Engineer: A phenylalanine marks this site, on a target strand that pairs backbone to backbone with our 71-residue minibinder. The target is the protein export chaperone SecB from Bacteroides.

Target sequence: MERKAIVSKFRLKNYVIDKSIFDYNGEEVSSERNIGFDVKGLIKKDNLFELTLITKIVDENKALKIFVQVVATYEFSSDITQKTLSDMFYKNAPAIIFPYVRAYVSSLTVLSGIDAVNIPTMNLTSIAEDLKENTKKEE

Starting binder: SDEEIFGAVENGKGLVYKIKDAPETPEYIAVWAEVDQIAARLGQGAPEEDVEKLQARRAELEARALELQAQ

Analyst: Every structure and binding outcome here is predicted, and none is measured. Each mutant is compared with the parent sequence, the best design so far.

Engineer: Take isoleucine 5 to lysine and phenylalanine 6 to leucine, in the binder's first helix. Ile5 touches target Ile21 and Phe67; Phe6 covers target Val58, Lys65, Ile66 and Phe67.

Analyst: That mutant scores far below the parent sequence. Lys5 lies against target Ile54 and Lys56, while Leu6 keeps only Lys65. Uncovering the hydrophobic patch probably hurts.

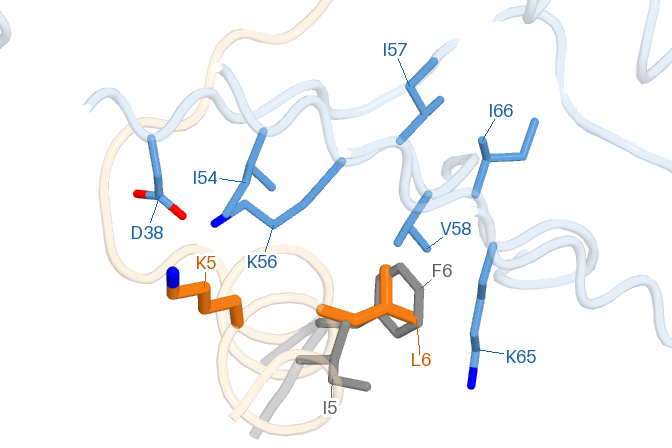
Isoleucine 5 to lysine and phenylalanine 6 to leucine near target Lys56 and Lys65, with old side chains gray, new ones orange and target residues blue. These views use one predicted model apiece and draw its polar contacts as dashes; the text follows the consensus of the predictions, so the two can differ.

Engineer: What about isoleucine 19 to leucine and alanine 39 to valine? Ile19, on the binder's strand, meets target Arg33, Ile35, Pro120 and Met122; Ala39, in helix two, touches target Pro99.

Analyst: It is predicted to bind far more weakly. Leu19 keeps its backbone bond to Arg33 but loses the packing there, and Val39 takes over target Ile96 from binder Leu42. Either change in shape could be responsible.

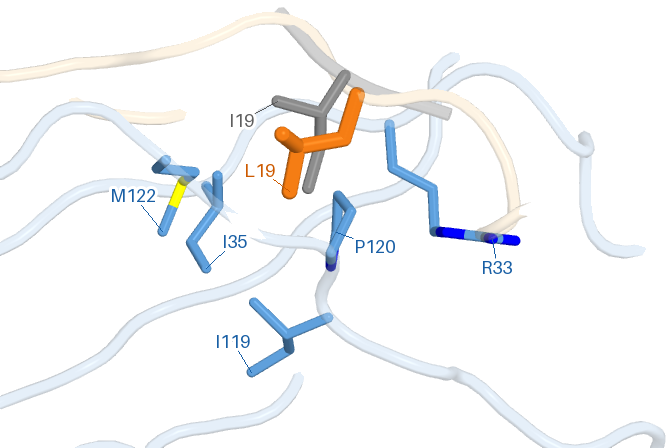
Isoleucine 19 to leucine beside target Arg33, Ile35 and Met122.

Engineer: And aspartate 21 to alanine with glycine 43 to glutamate? Loop residue Asp21 forms a salt bridge with target Arg33 and hydrogen-bonds to target Asn118's backbone. Gly43, in helix two, bonds to target Leu12's backbone.

Analyst: This scores far below the parent sequence. No reliable bound arrangement emerges, so contacts cannot explain the drop.

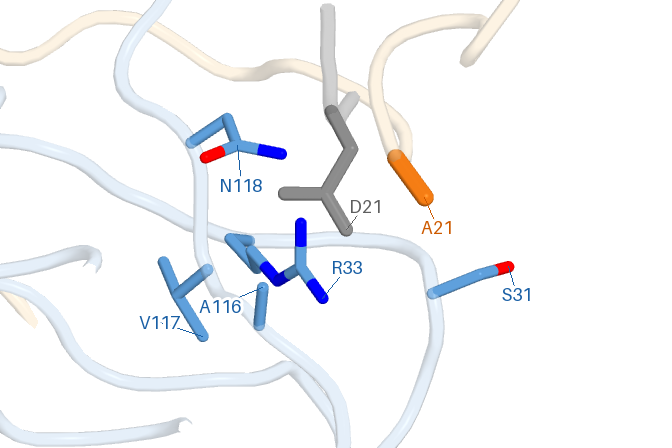
Aspartate 21 to alanine, with target Arg33 and Asn118.

Engineer: Suppose we change that same aspartate 21 to lysine, and glutamate 49 to arginine. Glu49, in helix three, has no stable contact.

Analyst: Predicted binding is far weaker. Lys21 turns to target Ser31, binder Ala22 loses its bond to target Asn118, and Arg49 stays free. A positive charge near target Arg33 plausibly displaces the loop.

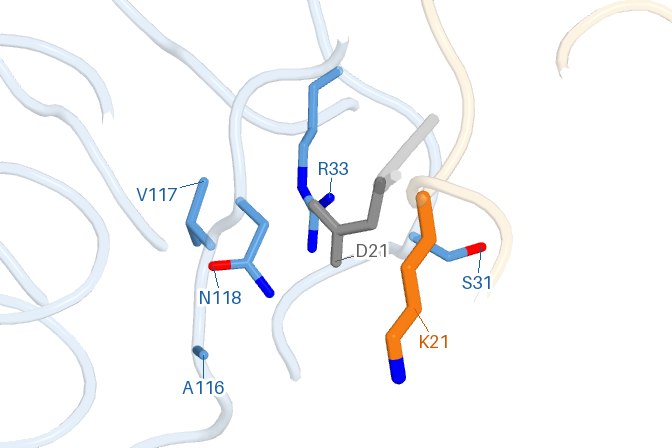
Aspartate 21 to lysine near target Ser31, Arg33 and Asn118.

Engineer: How about leucine 15 to glutamine with aspartate 21 to arginine? Leu15, just before the binder's strand, bonds to target Phe37's backbone and rests against target Ser126, Ile127 and Asp130.

Analyst: The mutant scores far below the parent sequence. Its placement is too uncertain to read contacts, though lost hydrophobic packing and reversed charge are both possible causes.

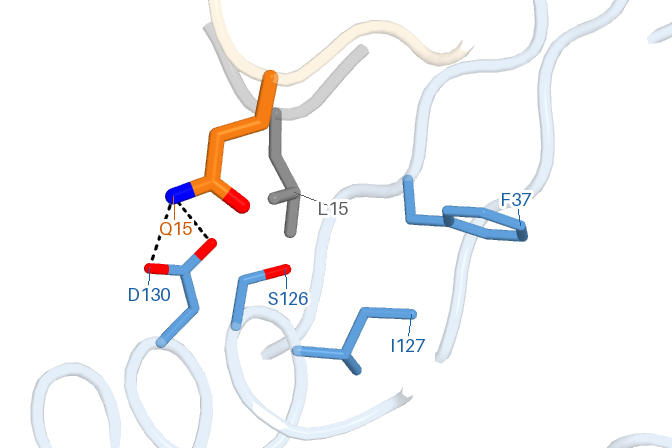
Leucine 15 to glutamine, with target Phe37 and Ile127.

Engineer: Consider alanine 46 to leucine and glutamine 69 to lysine. Loop residue Ala46 grazes target Ser8, Lys9 and Phe10. Gln69, in helix three, touches target Pro120 and bonds to target Thr121's backbone.

Analyst: That pair is predicted to bind far more weakly. Leu46 only brushes Lys9, Lys69 loses the Thr121 bond, and binder Asp21 and Ala22 release target Asn118. A loosened hold on that target loop may be the cause.

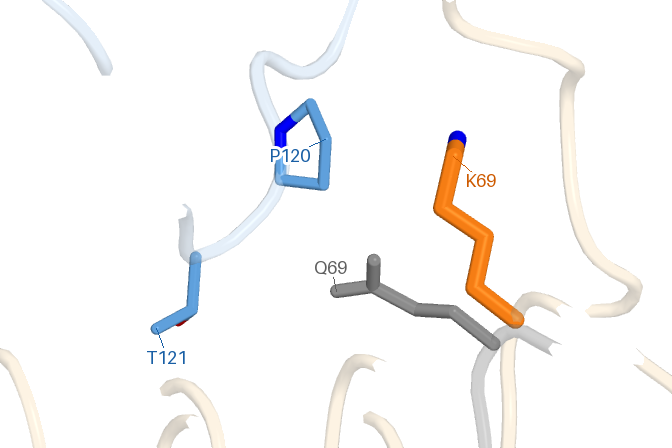
Glutamine 69 to lysine beside target Pro120 and Thr121.

Engineer: What of valine 9 to isoleucine and leucine 42 to phenylalanine? Val9, in helix one, contacts target Asn34, Ile35 and Lys56; Leu42, in helix two, meets target Ile96.

Analyst: It scores below the parent sequence. Ile9 adds target Ile57 and Val58 but loses a backbone bond to Asn34, while Phe42 adds target Met88 and Asn92. The extra bulk may disturb an already close fit.

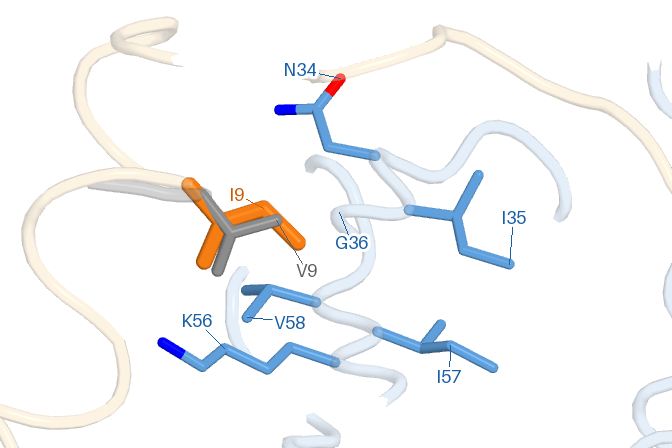
Valine 9 to isoleucine among target Asn34, Lys56 and Val58.

Engineer: And tyrosine 17 to methionine with glutamate 49 to glutamine? Binder Glu49 is free, while strand residue Tyr17 lies against target Ile35, Phe37 and Met122 and bonds to target Asn123's backbone.

Analyst: Far weaker binding is predicted. Met17 keeps the strand pairing but packs against Met122 alone, and Gln49 skims target Ile6. The aromatic ring likely fills space that methionine cannot.

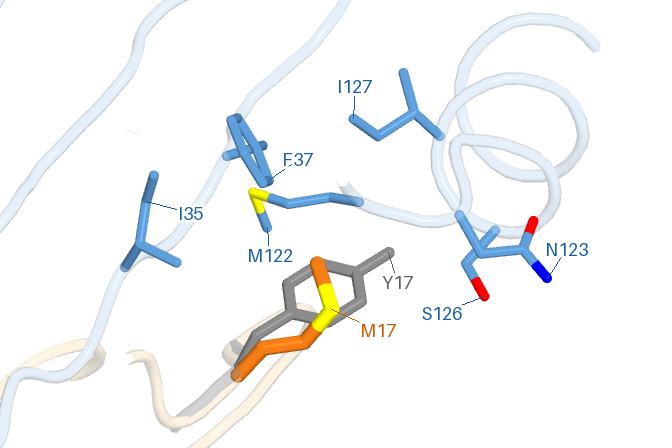
Tyrosine 17 to methionine among target Ile35, Phe37 and Met122.

Engineer: Take glycine 45 to lysine and glutamate 48 to aspartate. Loop residue Gly45 brushes target Ser8, Phe10 and Arg11; Glu48, in helix three, contacts target Lys9 and Thr84.

Analyst: This mutant is predicted to bind more weakly. Lys45 leans on Arg11, Asp48 has no lasting contact, and binder Pro47 and Val51 lose their packing. Replacing the flexible glycine may reshape the loop, though that substitution is not isolated.

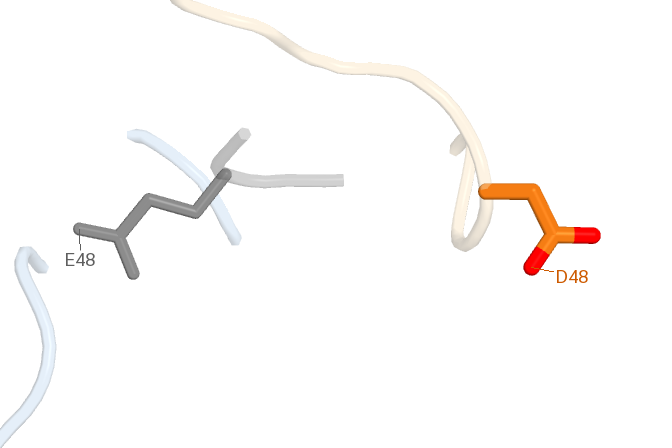
Glutamate 48 to aspartate, with the old binder overlaid on the new pose and no target residue close enough to draw.

Engineer: What happens with glutamate 10 to lysine plus isoleucine 19 to leucine? Glu10, in helix one, forms a salt bridge with target Lys65; Ile19 sits among target Arg33, Ile35, Pro120 and Met122.

Analyst: It scores far below the parent sequence, still the starting design. Lys10 puts like charge beside Lys65, and Leu19 again loses packing against Arg33. Both could contribute.

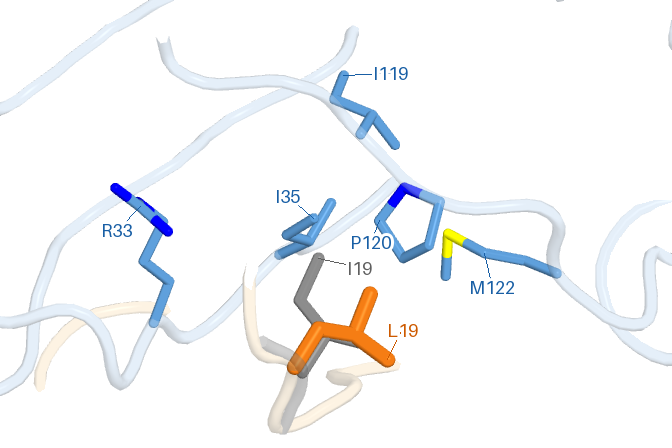
Isoleucine 19 to leucine near target Arg33, Ile35 and Pro120.

Engineer: How about glutamate 24 to lysine and glutamine 55 to glutamate? Loop residue Glu24 has no stable contact; Gln55, in helix three, hydrogen-bonds to target Asn92.

Analyst: This is predicted to bind more tightly and becomes the parent sequence. Lys24 stays free, Glu55 keeps Asn92, and binder Lys18 gains a bond to target Asn34, while binder Tyr17 loses its bond to target Asn123. These contacts explain little; better charge matching is possible.

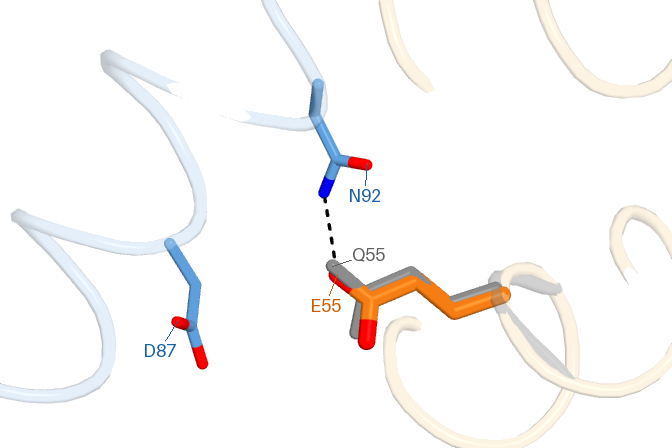
Glutamine 55 to glutamate near target Asp87 and Asn92.

Engineer: Consider lysine 20 to asparagine and glutamate 48 to alanine. Loop residue Lys20 forms a salt bridge with target Glu32, and Glu48 touches target Lys9 and Thr84.

Analyst: The mutant scores about level, so the parent sequence stays. Asn20 bonds to target Ser31's backbone, and Ala48 makes no stable contact. Both original side chains seem dispensable.

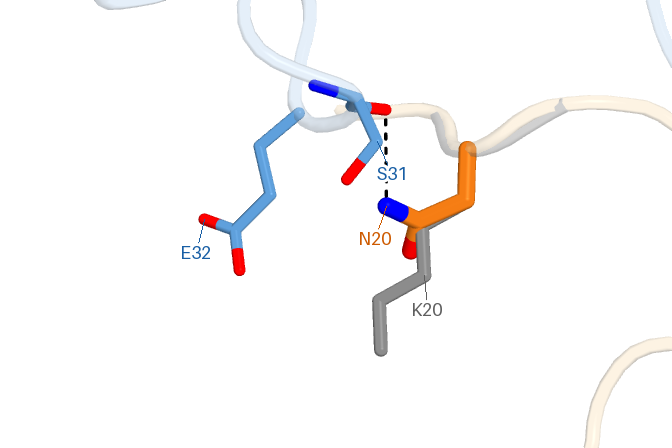
Lysine 20 to asparagine beside target Ser31 and Glu32.

Engineer: And aspartate 2 to tryptophan with aspartate 21 to asparagine? Asp2, in helix one, pairs with target Lys65 near target Asp23; Asp21 holds target Arg33 and Asn118.

Analyst: Predicted binding is about the same, and neither is kept. Trp2 lies on target Ile21, Asp23 and Lys65. Asn21 hydrogen-bonds to target Arg33, Ala116 and Asn118, suggesting that such bonds matter more here than negative charge.

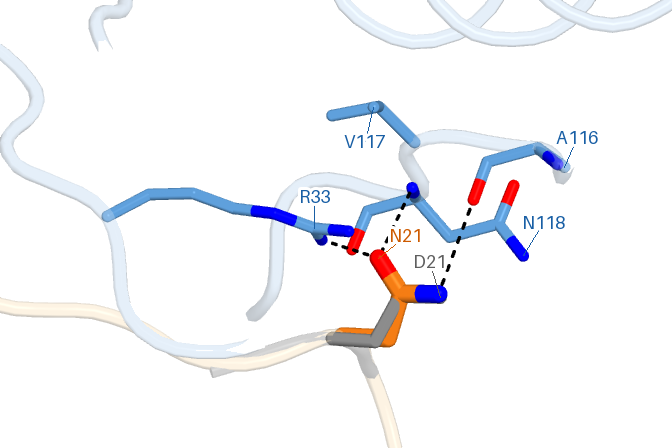
Aspartate 21 to asparagine among target Arg33, Ala116 and Asn118.

Engineer: What about valine 16 to threonine and tryptophan 32 to methionine? Strand residue Val16 touches target Asn34; Trp32, in helix two, touches target Arg102.

Analyst: It scores above the parent sequence, and both substitutions carry forward. Thr16 keeps Asn34, Met32 meets target Thr121, and binder Leu15 gains packing against target Phe37. Threonine may suit its polar neighbor, or flexible methionine may let the binder settle closer.

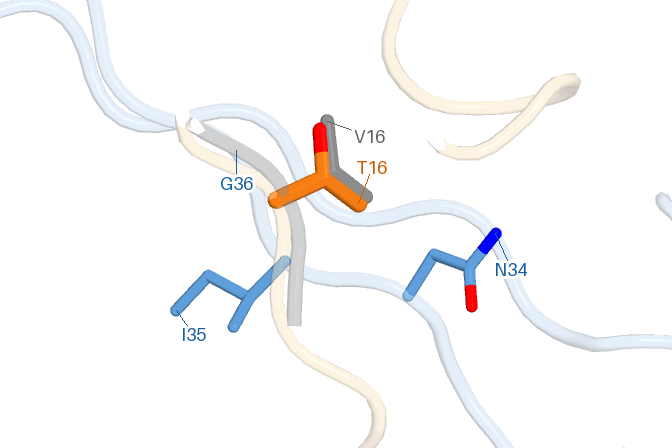
Valine 16 to threonine beside target Asn34, Ile35 and Gly36.

Engineer: Take lysine 13 to glutamate and glycine 43 to alanine. Loop residue Lys13 has no regular partner; Gly43 bonds to target Leu12's backbone.

Analyst: Predicted binding hardly changes, and the parent sequence stands. Glu13 remains free, while Ala43 keeps the bond and nestles against Leu12. A small side chain apparently fits.

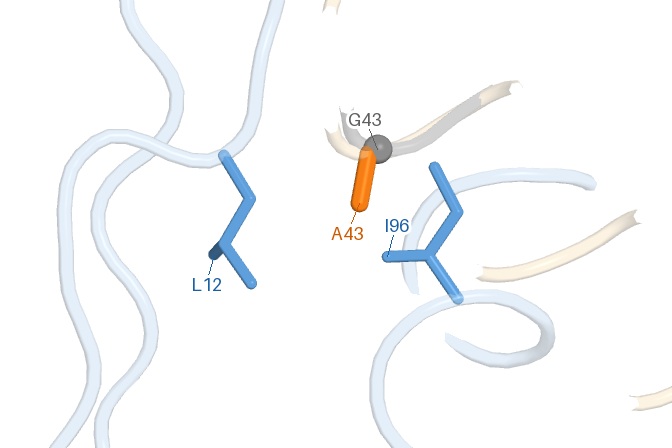
Glycine 43 to alanine near target Leu12 and Ile96.

Engineer: What of aspartate 2 to leucine and lysine 18 to tyrosine? Asp2 pairs with target Lys65; strand residue Lys18 grazes target Arg33 and Asn34.

Analyst: They score about even with the parent sequence and are not retained. Leu2 touches target Asp23, and Tyr18 bonds to target Glu32, which loses its salt bridge to binder Lys20. Gains and losses may cancel.

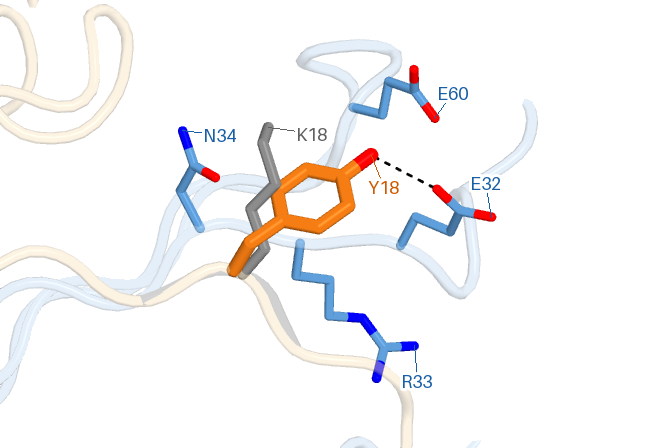
Lysine 18 to tyrosine near target Glu32, Arg33 and Asn34.

Engineer: And isoleucine 5 to leucine with glycine 43 to serine? Ile5 rests on target Ile21 and Phe67; Gly43 bonds to target Leu12.

Analyst: Binding is predicted to be similar, so the parent sequence remains. Leu5 keeps Phe67 but not Ile21, and Ser43 keeps the bond while packing against Leu12. Both seem mild enough to preserve the fit.

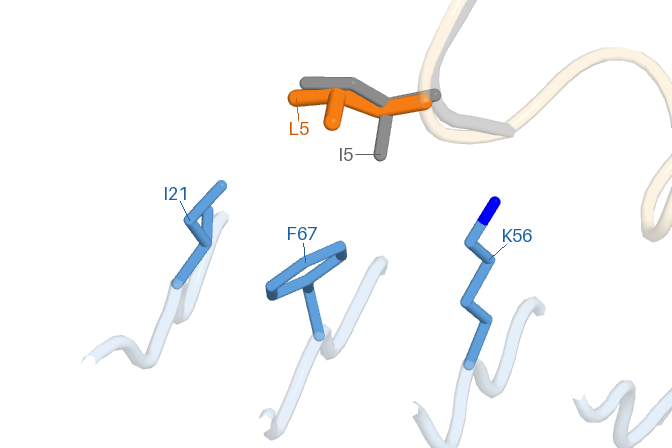
Isoleucine 5 to leucine beside target Ile21, Lys56 and Phe67.

Engineer: Which design is best overall?

Analyst: The one carrying glutamate 24 to lysine, glutamine 55 to glutamate, valine 16 to threonine and tryptophan 32 to methionine. It is predicted to bind far more tightly than the start, with a confidently modelled interface where binder Glu55 forms a salt bridge with target Lys91.

Final binder: SDEEIFGAVENGKGLTYKIKDAPKTPEYIAVMAEVDQIAARLGQGAPEEDVEKLEARRAELEARALELQAQ

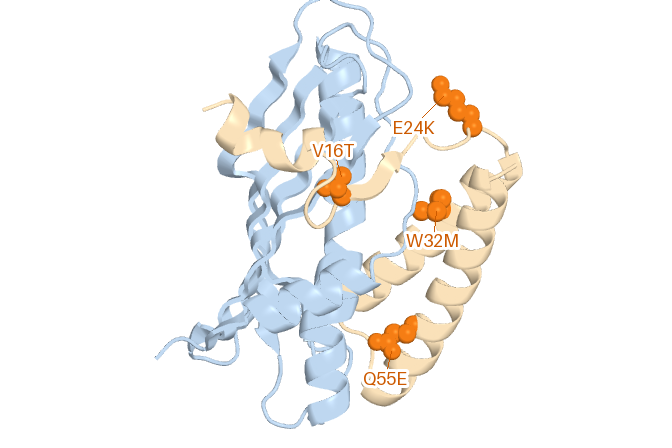
The final complex, with the target pale blue, the binder pale orange and side chains that differ from the start as orange spheres.

Engineer: So what does this target want from a binder?

Analyst: The substitutions come in pairs, so individual preferences are inferences. The predictions favor a strand paired along target Arg33 to Phe37, with hydrophobic Leu15, aromatic Tyr17 and beta-branched Ile19 on the binder. They favor aspartate or asparagine at binder position 21, linking target Arg33 and Asn118, and Gln69 bonding to target Thr121.

Elsewhere on the binder, they favor hydrophobic residues at 5 and 6 over target Phe67, glutamate at 10, a small residue at 43, Thr16 together with Met32, and Lys24 together with Glu55. Binder positions 2, 13, 18 and 20 look tolerant. The predictions argue against positive charge at 5, 10, 21, 45 or 69, leucine at 19, and added bulk at 9 and 42 together.